Cystatin-B, a small inhibitor of cysteine proteases, poses a mixed chemical problem. The site considered here combines loops bearing greasy side chains and exposed backbone with a strand and helix surface carrying polar and charged groups. A binder has to cover the greasy parts while replacing the hydrogen bonds that the polar parts would otherwise make with water.

The target sequence was: MMCGAPSAAKPATAETQKLVDAVKAQLEEKENQKYSVFKAVSYKNQVVAGTNYFVKVDVGEENFLHLRVFESLPHENKPPVLAAYQTNKSRHDELAYF

The starting design, a minibinder of 72 residues, was: SSREERREQREHARERIRNVREQGREVAQEYRDFMRNGRDASREERREMRQAYRQFQRDARALLRAYQALLQ

Predicted starting complex, target first:
């Protein structure tokens, strides 16, 4: 296992929801789709001169997304960035590095 | 309100600090296991792992300092 692998998965918190809400518009533009259900379920974090968050998001109808969201250092005053994502995931698909 | 905003910022910082510290322990254990049990790893692979661990430590310390400053 390599140094700096993502953490163990943890239940989403209010902070997790704020994070994915901050990148929701970026995702909707890329998918050309609006998500009326957008609930963070769980996440992993990874230190990378800032932090990558791998977040499982419930978008309803037993459909889930996995997002990779980059959060820079707080004093850099940059908004979170949707760095990558995966669609058509199930509830039981494990969050993995991507 | 600014009082509520400061409370939320502190909660945010505390959660981020907790996350970094938890990953720090995990990565440190992984590094120790690699160096103890990686007998077959090449000299270059060991050097790369050591460099990656040092980079992780620098990045983790920067995160901790930044978020701890928000609690001041």
């Amino acid at each position: 296992m390599m140094c700096g692998a993502p953490s163990a998965a943890k239940p989403a918190t209010a902070e997790t929801q704020k994070l994915v809400d901050a990148v929701k518009a970026q995702l909707e533009e890329k998918e050309n789709q609006k998500y009326s259900v957008f609930k963070a379920v769980s996440y992993k974090n990874q230190v990378v001169a800032g932090t990558n968050y791998f977040v499982k998001v419930d978008v309803g109808e037993e459909n889930f997304l996995h997002l990779r969201v980059f959060e820079s250092l707080p004093h850099e005053n940059k908004p979170p960035v949707l760095a990558a994502y995966q669609t058509n995931k199930s509830r039981h698909d494990e969050l993995a590095y991507f | 309100s600014s009082r509520e905003e400061r409370r939320e910022q502190r909660e945010h910082a505390r959660e981020r600090i907790r996350n970094v510290r938890e990953q720090g322990r995990e990565v440190a254990q992984e590094y120790r296991d690699f160096m103890r049990n990686g007998r077959d790893a090449s000299r270059e692979e060991r050097r790369e792992m050591r460099q990656a661990y040092r980079q992780f430590q620098r990045d983790a310390r920067a995160l901790l300092r930044a978020y701890q400053a928000l609690l001041q």

Nothing was measured in the laboratory: the structures were predicted, and each effect was judged from a computed assessment of the interface.

At the start, binder helix 1 made mostly polar contacts, including salt bridges to target K10, K18 and E71. Helix 2 lay against target C3, V47, A49, G50, L73 and P74. Each candidate was made from, and compared with, the best design up to that point, called the parent sequence.

The swap M49F, in helix 2, was predicted to bind more tightly. The methionine had only grazed target M1, M2 and C3, whereas the phenylalanine packed against M1 and C3, and binder V27 gained a contact with target G4. A broad, rigid ring probably gave the target's N-terminal segment a better surface to rest on. F49 was carried forward.

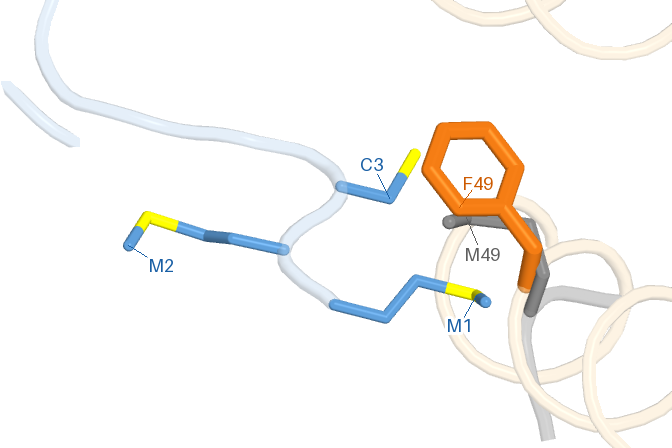
M49F is shown beside target M1, M2 and C3, with the old side chain gray, the new one orange and the target's residues blue. Here and below, any dashes link polar atoms that lie close in one sampled model; the discussion ignores those that don't recur across predictions.

Q23N+A52E, one swap in each helix, improved predicted binding. The shorter N23 kept the glutamine's hydrogen bonds to the backbone of target A5 and V47 but gave up its packing against target Q46. Where A52 had scarcely reached target C3, E52 hydrogen-bonded to that residue's backbone and lay against target M2. A firmer hold on the N-terminal segment is a plausible explanation, although this candidate alone could not separate the swaps. Both entered the parent sequence.

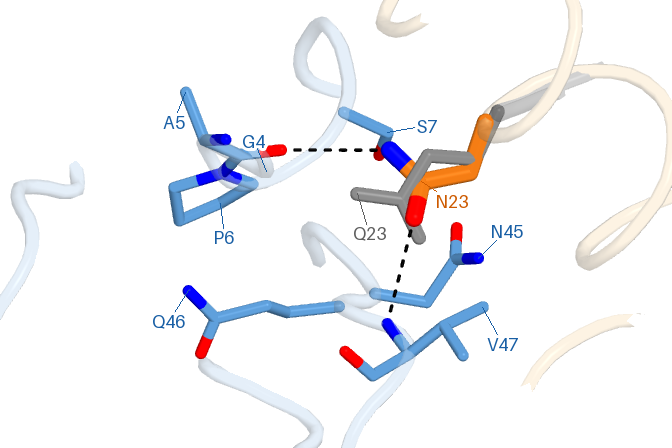
Q23N is shown with target G4 to S7 and N45 to V47.

V27I, in helix 1, gave a poorer predicted binder. Valine had rested on target G4, while isoleucine touched target M2 and A5 instead, and binder E30 lost its hydrogen bond to the G4 backbone. Even one added carbon may have displaced the target's N-terminal segment from its polar partner. V27 stayed.

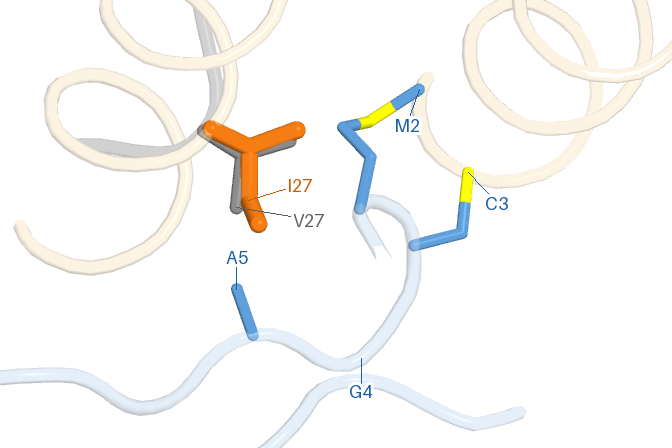
V27I is shown with target M2, C3, G4 and A5.

With E8T, early in helix 1, predicted binding was essentially unchanged. Both side chains only brushed target E15 and K18. The salt bridge from E8 to target K18 in the starting model was already absent in the parent sequence, so there was apparently little to lose. The swap was not kept.

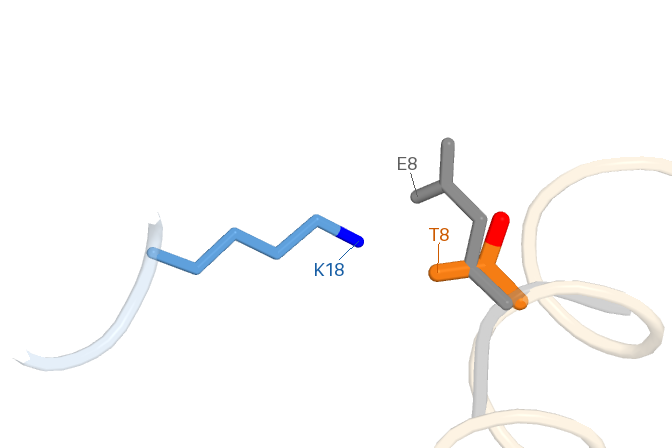
E8T is shown with target K18.

A60Q, in helix 2, was predicted to bind much more weakly and was dropped. Neither alanine nor glutamine made more than glancing contact with target V47. Elsewhere, binder V20 gained packing against that valine, and binder D59 gained a hydrogen bond to the target A49 backbone. These contacts do not explain the loss.

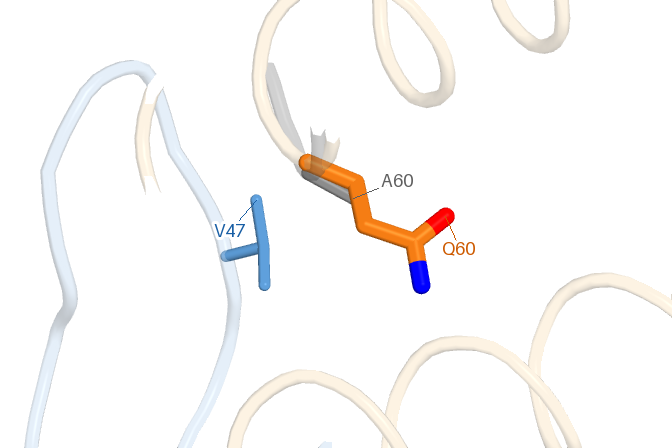
A60Q is shown with target V47.

For R16I+E22S, both in helix 1, predicted affinity was far lower. R16 had formed a salt bridge with target E71 and a hydrogen bond to target Y53, packing against both, while isoleucine hardly reached target T51 and Y53. E22 had paired with target K10, and serine found no lasting partner. Binder E8, H12 and E15 picked up other polar contacts, evidently without compensating. Removing two charge pairs was the likely cost, though neither swap could be blamed individually.

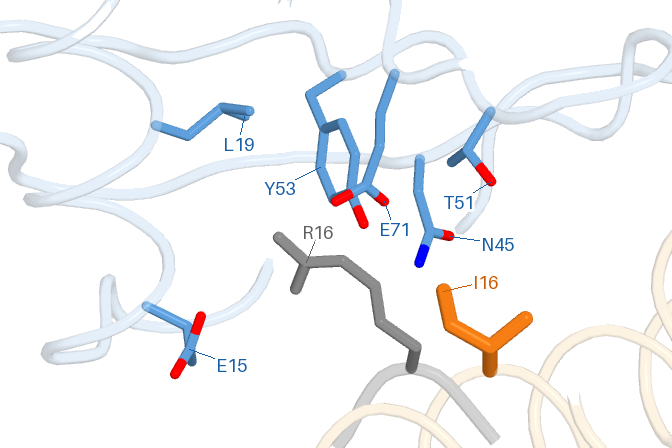
R16I is shown among target residues including T51, Y53 and E71.

N19F, in helix 1, was strongly disfavored by the calculation. The asparagine had hydrogen-bonded to target K10, Y43 and Y53, packed against target Y43 and N45, and made a backbone hydrogen bond with N45. With phenylalanine, the binder could not be placed reliably, so there were no new contacts to interpret. A small amide can both donate and accept hydrogen bonds, and a bulky hydrocarbon ring presumably could not stand in for it.

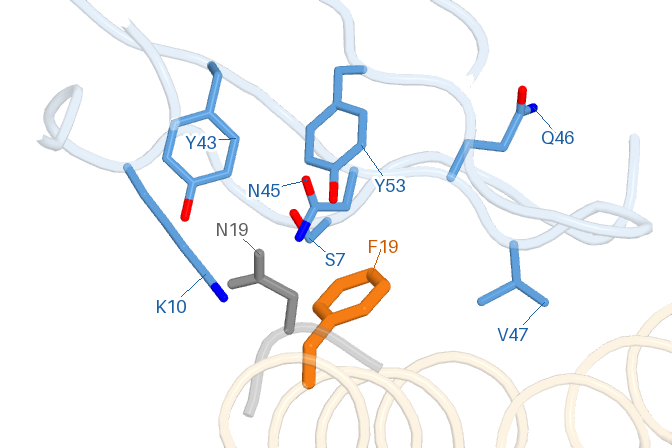
N19F is shown among target residues including K10, Y43, N45 and Y53.

F34N+A60Y reduced predicted binding. In helix 1, F34 had packed against target M1, which asparagine only skimmed. In helix 2, Y60 engaged target V47 as little as alanine had. Binder N23 gained packing on that valine, but binder E30 lost its bond to the target G4 backbone. Uncovering the target's methionine may have mattered, yet the earlier result with A60Q means that position 60 could also have contributed.

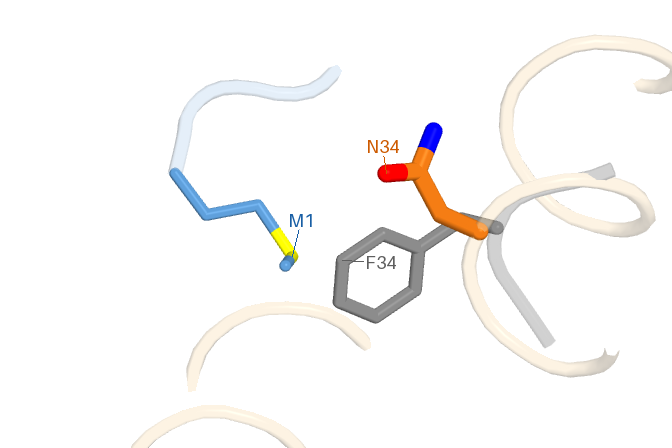
F34N is shown with target M1.

D59N, in helix 2, produced a better predicted binder. Aspartate had leaned on target A49, whereas asparagine packed against target V48 and hydrogen-bonded to its backbone. Binder V20 and N23 also settled against target V47. The two side chains are nearly the same size, but the amide can donate a hydrogen bond and is easier to remove from water, which probably suited this uncharged loop. N59 joined the parent sequence.

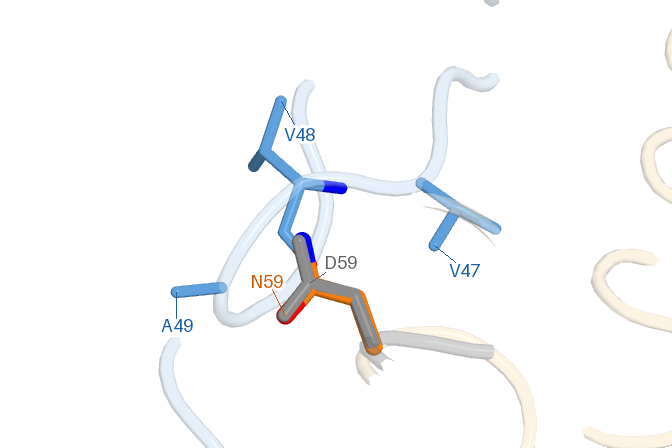
D59N is shown with target V47, V48 and A49.

Predicted affinity was lower with E30L, in helix 1. Glutamate had lain against target C3 and hydrogen-bonded to the backbone of target G4 and A5. Leucine, whose side chain cannot make such bonds, touched target M2, as did binder V27 and Y53. Meanwhile, binder V27 left target G4, and binder F34 and F49 left target M1. E30, which was retained, seemed to hold the N-terminal segment in register for its neighbors.

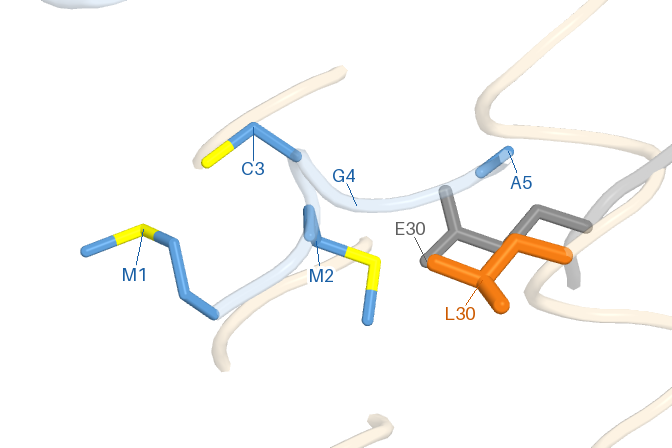
E30L is shown with target M1 through A5.

L63F, in helix 2, was predicted to bind far more weakly. Leucine had bridged two parts of the target, touching V47 and G50 on one side and L73 on the other. Phenylalanine kept only the L73 contact. Helix 1 was affected too: binder N19 lost contacts with target N45 and Y53, and binder N23 lost its bond to the target V47 backbone. Both side chains are hydrophobic, so shape was probably the difference.

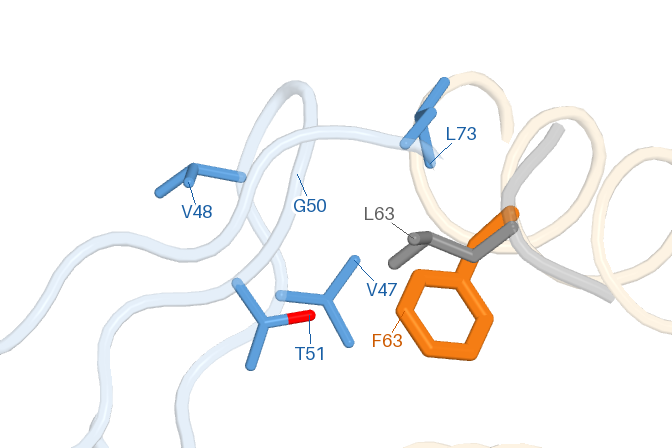
L63F is shown with target V47, V48, G50, T51 and L73.

N23H left predicted binding about the same. Histidine preserved the hydrogen bonds to the backbone of target A5 and V47 and added packing against target S7 and Q46. However, binder N19 lost its bonds to target K10 and Y53, and binder E30 lost its bond to target A5. Gains and losses may have cancelled, and N23 remained.

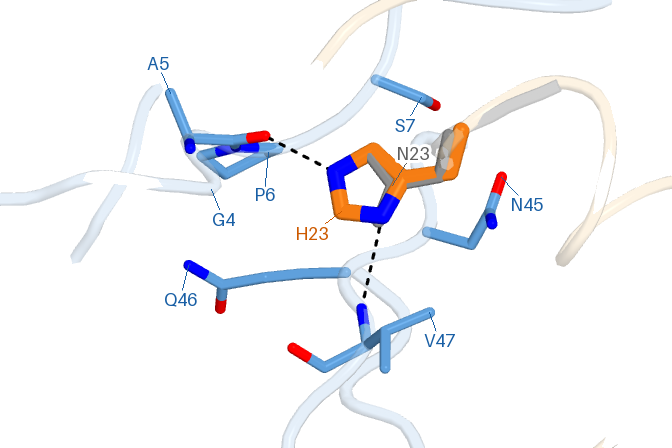
N23H is shown among target residues including A5, S7, Q46 and V47.

N23Q, which restored the starting residue, also made no clear difference to predicted affinity. Glutamine made the same two backbone bonds and added contacts with target S7 and Q46, while binder N19 and E30 lost some of theirs. Asparagine, histidine and glutamine thus all reached target A5 and V47, which may be what this position required. The result also suggested that A52E supplied the earlier gain of Q23N+A52E, although N59 had been added since. The parent sequence kept N23.

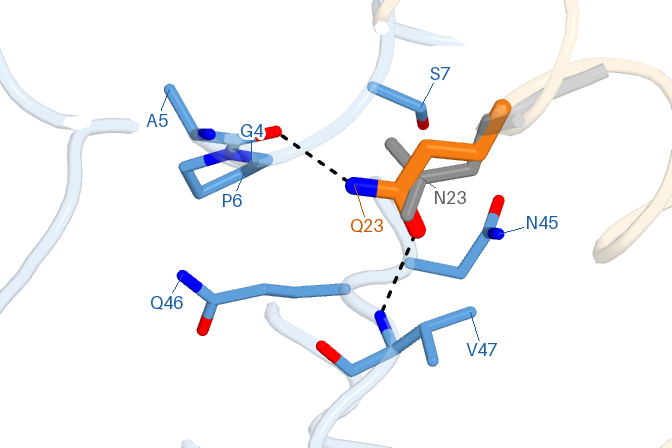
N23Q is shown among target residues including A5, S7, Q46 and V47.

F49P+Y67R, both in helix 2, made a much poorer predicted binder. F49 had covered target M1 and C3, while Y67 had hydrogen-bonded to target E71 and rested on target P74. The candidate yielded no trustworthy arrangement of the complex. Proline tends to disrupt helices, and arginine lacks the aromatic ring that packs well against a proline, so either swap or both could have been responsible.

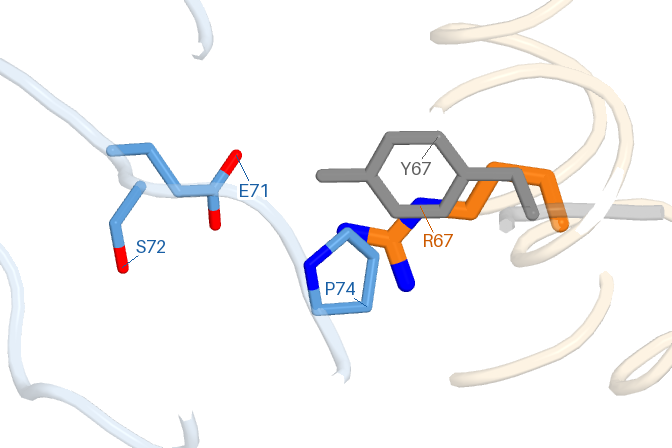
Y67R is shown with target E71, S72 and P74.

N19I greatly reduced predicted binding. Isoleucine still packed against target Y43 and N45 but made none of the asparagine's hydrogen bonds. Binder V20 and N23 lost contacts with target V47 and A5, respectively, and binder E15 lost its packing on target T13 and sat near the like-charged target E15. Together with N19F, this implied that nonpolar packing could not replace the hydrogen-bond network at position 19.

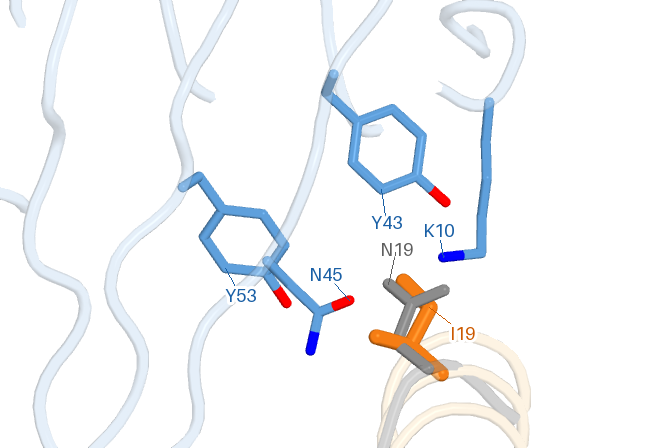
N19I is shown with target K10, Y43, N45 and Y53.

The calculation strongly disfavored E15D+L63K. In helix 1, binder E15 had hydrogen-bonded to target T13, and in helix 2, L63 had nestled among target V47, G50 and L73. No dependable placement emerged for the candidate. Aspartate has a shorter reach, and lysine would bring a charge into a greasy patch. Either could have hurt, and neither was tested alone.

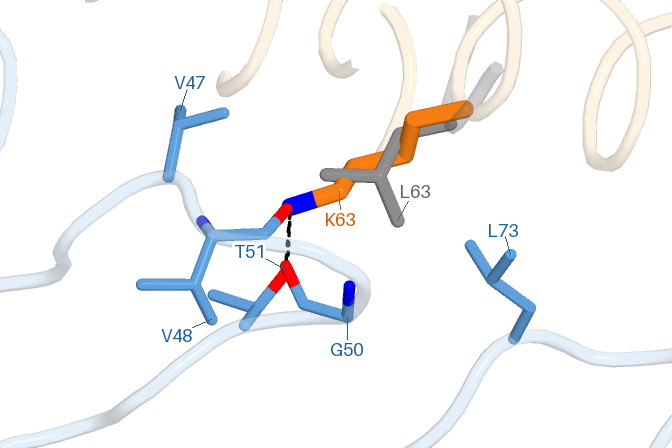
L63K is shown with target V47, V48, G50, T51 and L73.

H12N+R16Q, both in helix 1, was predicted to bind more weakly. N12 still touched target E15 but lacked the histidine's hydrogen bond. Q16 kept a hydrogen bond to target Y53 but lost the packing there and the salt bridge with target E71. Among other changes, binder N19 and Y67 lost their bonds to target Y53 and E71, respectively. A regained salt bridge between binder E8 and target K18 apparently did not offset the thinner polar network.

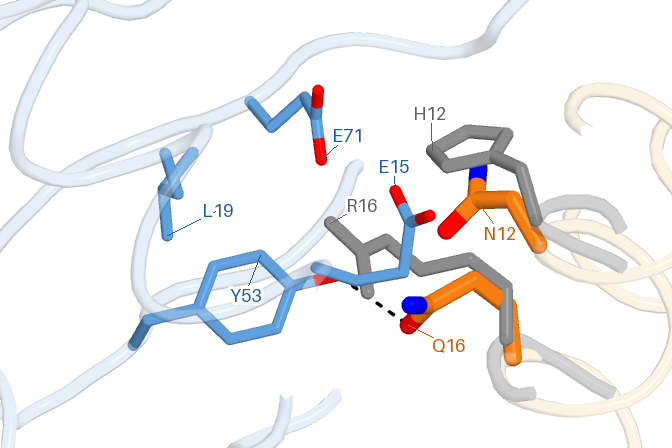
R16Q and H12N are shown with target E15, L19, Y53 and E71.

With R16Y, predicted affinity was much lower. Tyrosine touched and hydrogen-bonded to target E71, but it could not form the arginine's salt bridge and did not engage target Y53. Binder N19 and Y67 again lost their bonds to those two target residues. Every replacement of R16 had removed the charge pair, and this single swap supported the inference that arginine's charge and reach helped organize the region.

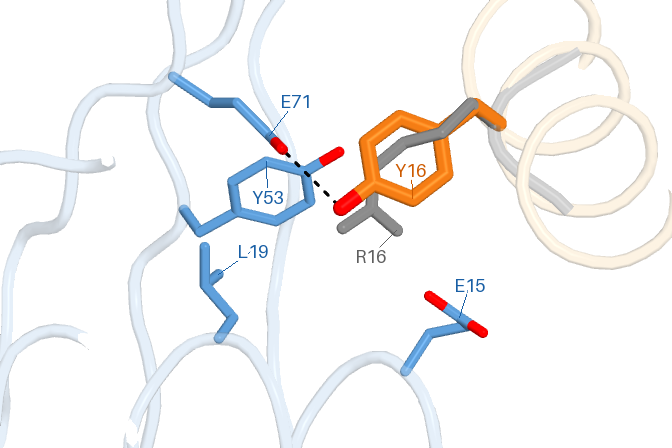
R16Y is shown with target E15, L19, Y53 and E71.

The best design overall carried Q23N+M49F+A52E+D59N. It was predicted to bind far more tightly than the starting design, and its interface was modelled with confidence.

Its sequence was: SSREERREQREHARERIRNVRENGREVAQEYRDFMRNGRDASREERREFRQEYRQFQRNARALLRAYQALLQ

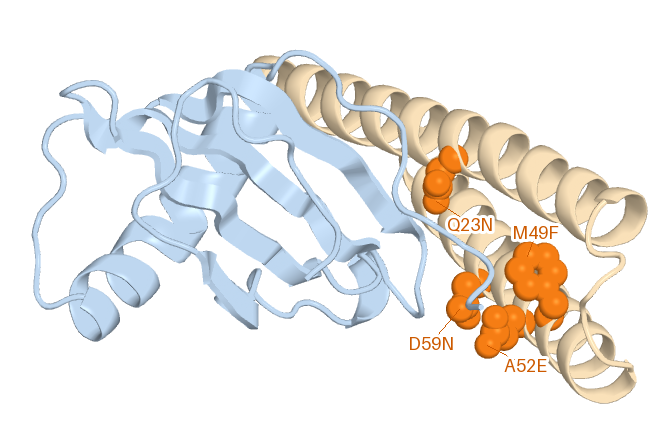
The whole final complex is shown with the target pale blue, the binder pale orange and the side chains that differ from the start as orange spheres.

On helix 1, the predictions favored specific polar chemistry: arginine at 16 to link target E71 and Y53, and asparagine at 19 to bond with target K10, Y43 and Y53. Binder position 23 accepted asparagine, glutamine or histidine, each bonding to the target backbone, while position 8 mattered little in the one swap tried. On helix 2, they favored a neutral amide at 59 beside target V48 and leucine at 63 between target V47 and L73. Around the target's N-terminal segment, they favored an aromatic ring at binder position 49, a compact valine at 27, and glutamates that bond to the backbone at 30 and probably 52. Binder H12, E15, E22, F34 and Y67 also made contacts, but were changed only in pairs, so their individual worth remained uncertain.

The calculation disfavored hydrophobic replacements for the hydrogen-bonding residues at binder positions 19 and 30, loss of the positive charge at 16, and larger side chains at 27, 60 and 63. In these predictions, the target was best served by polar groups that met its exposed backbone and charges, alongside hydrophobic side chains of closely matched shape.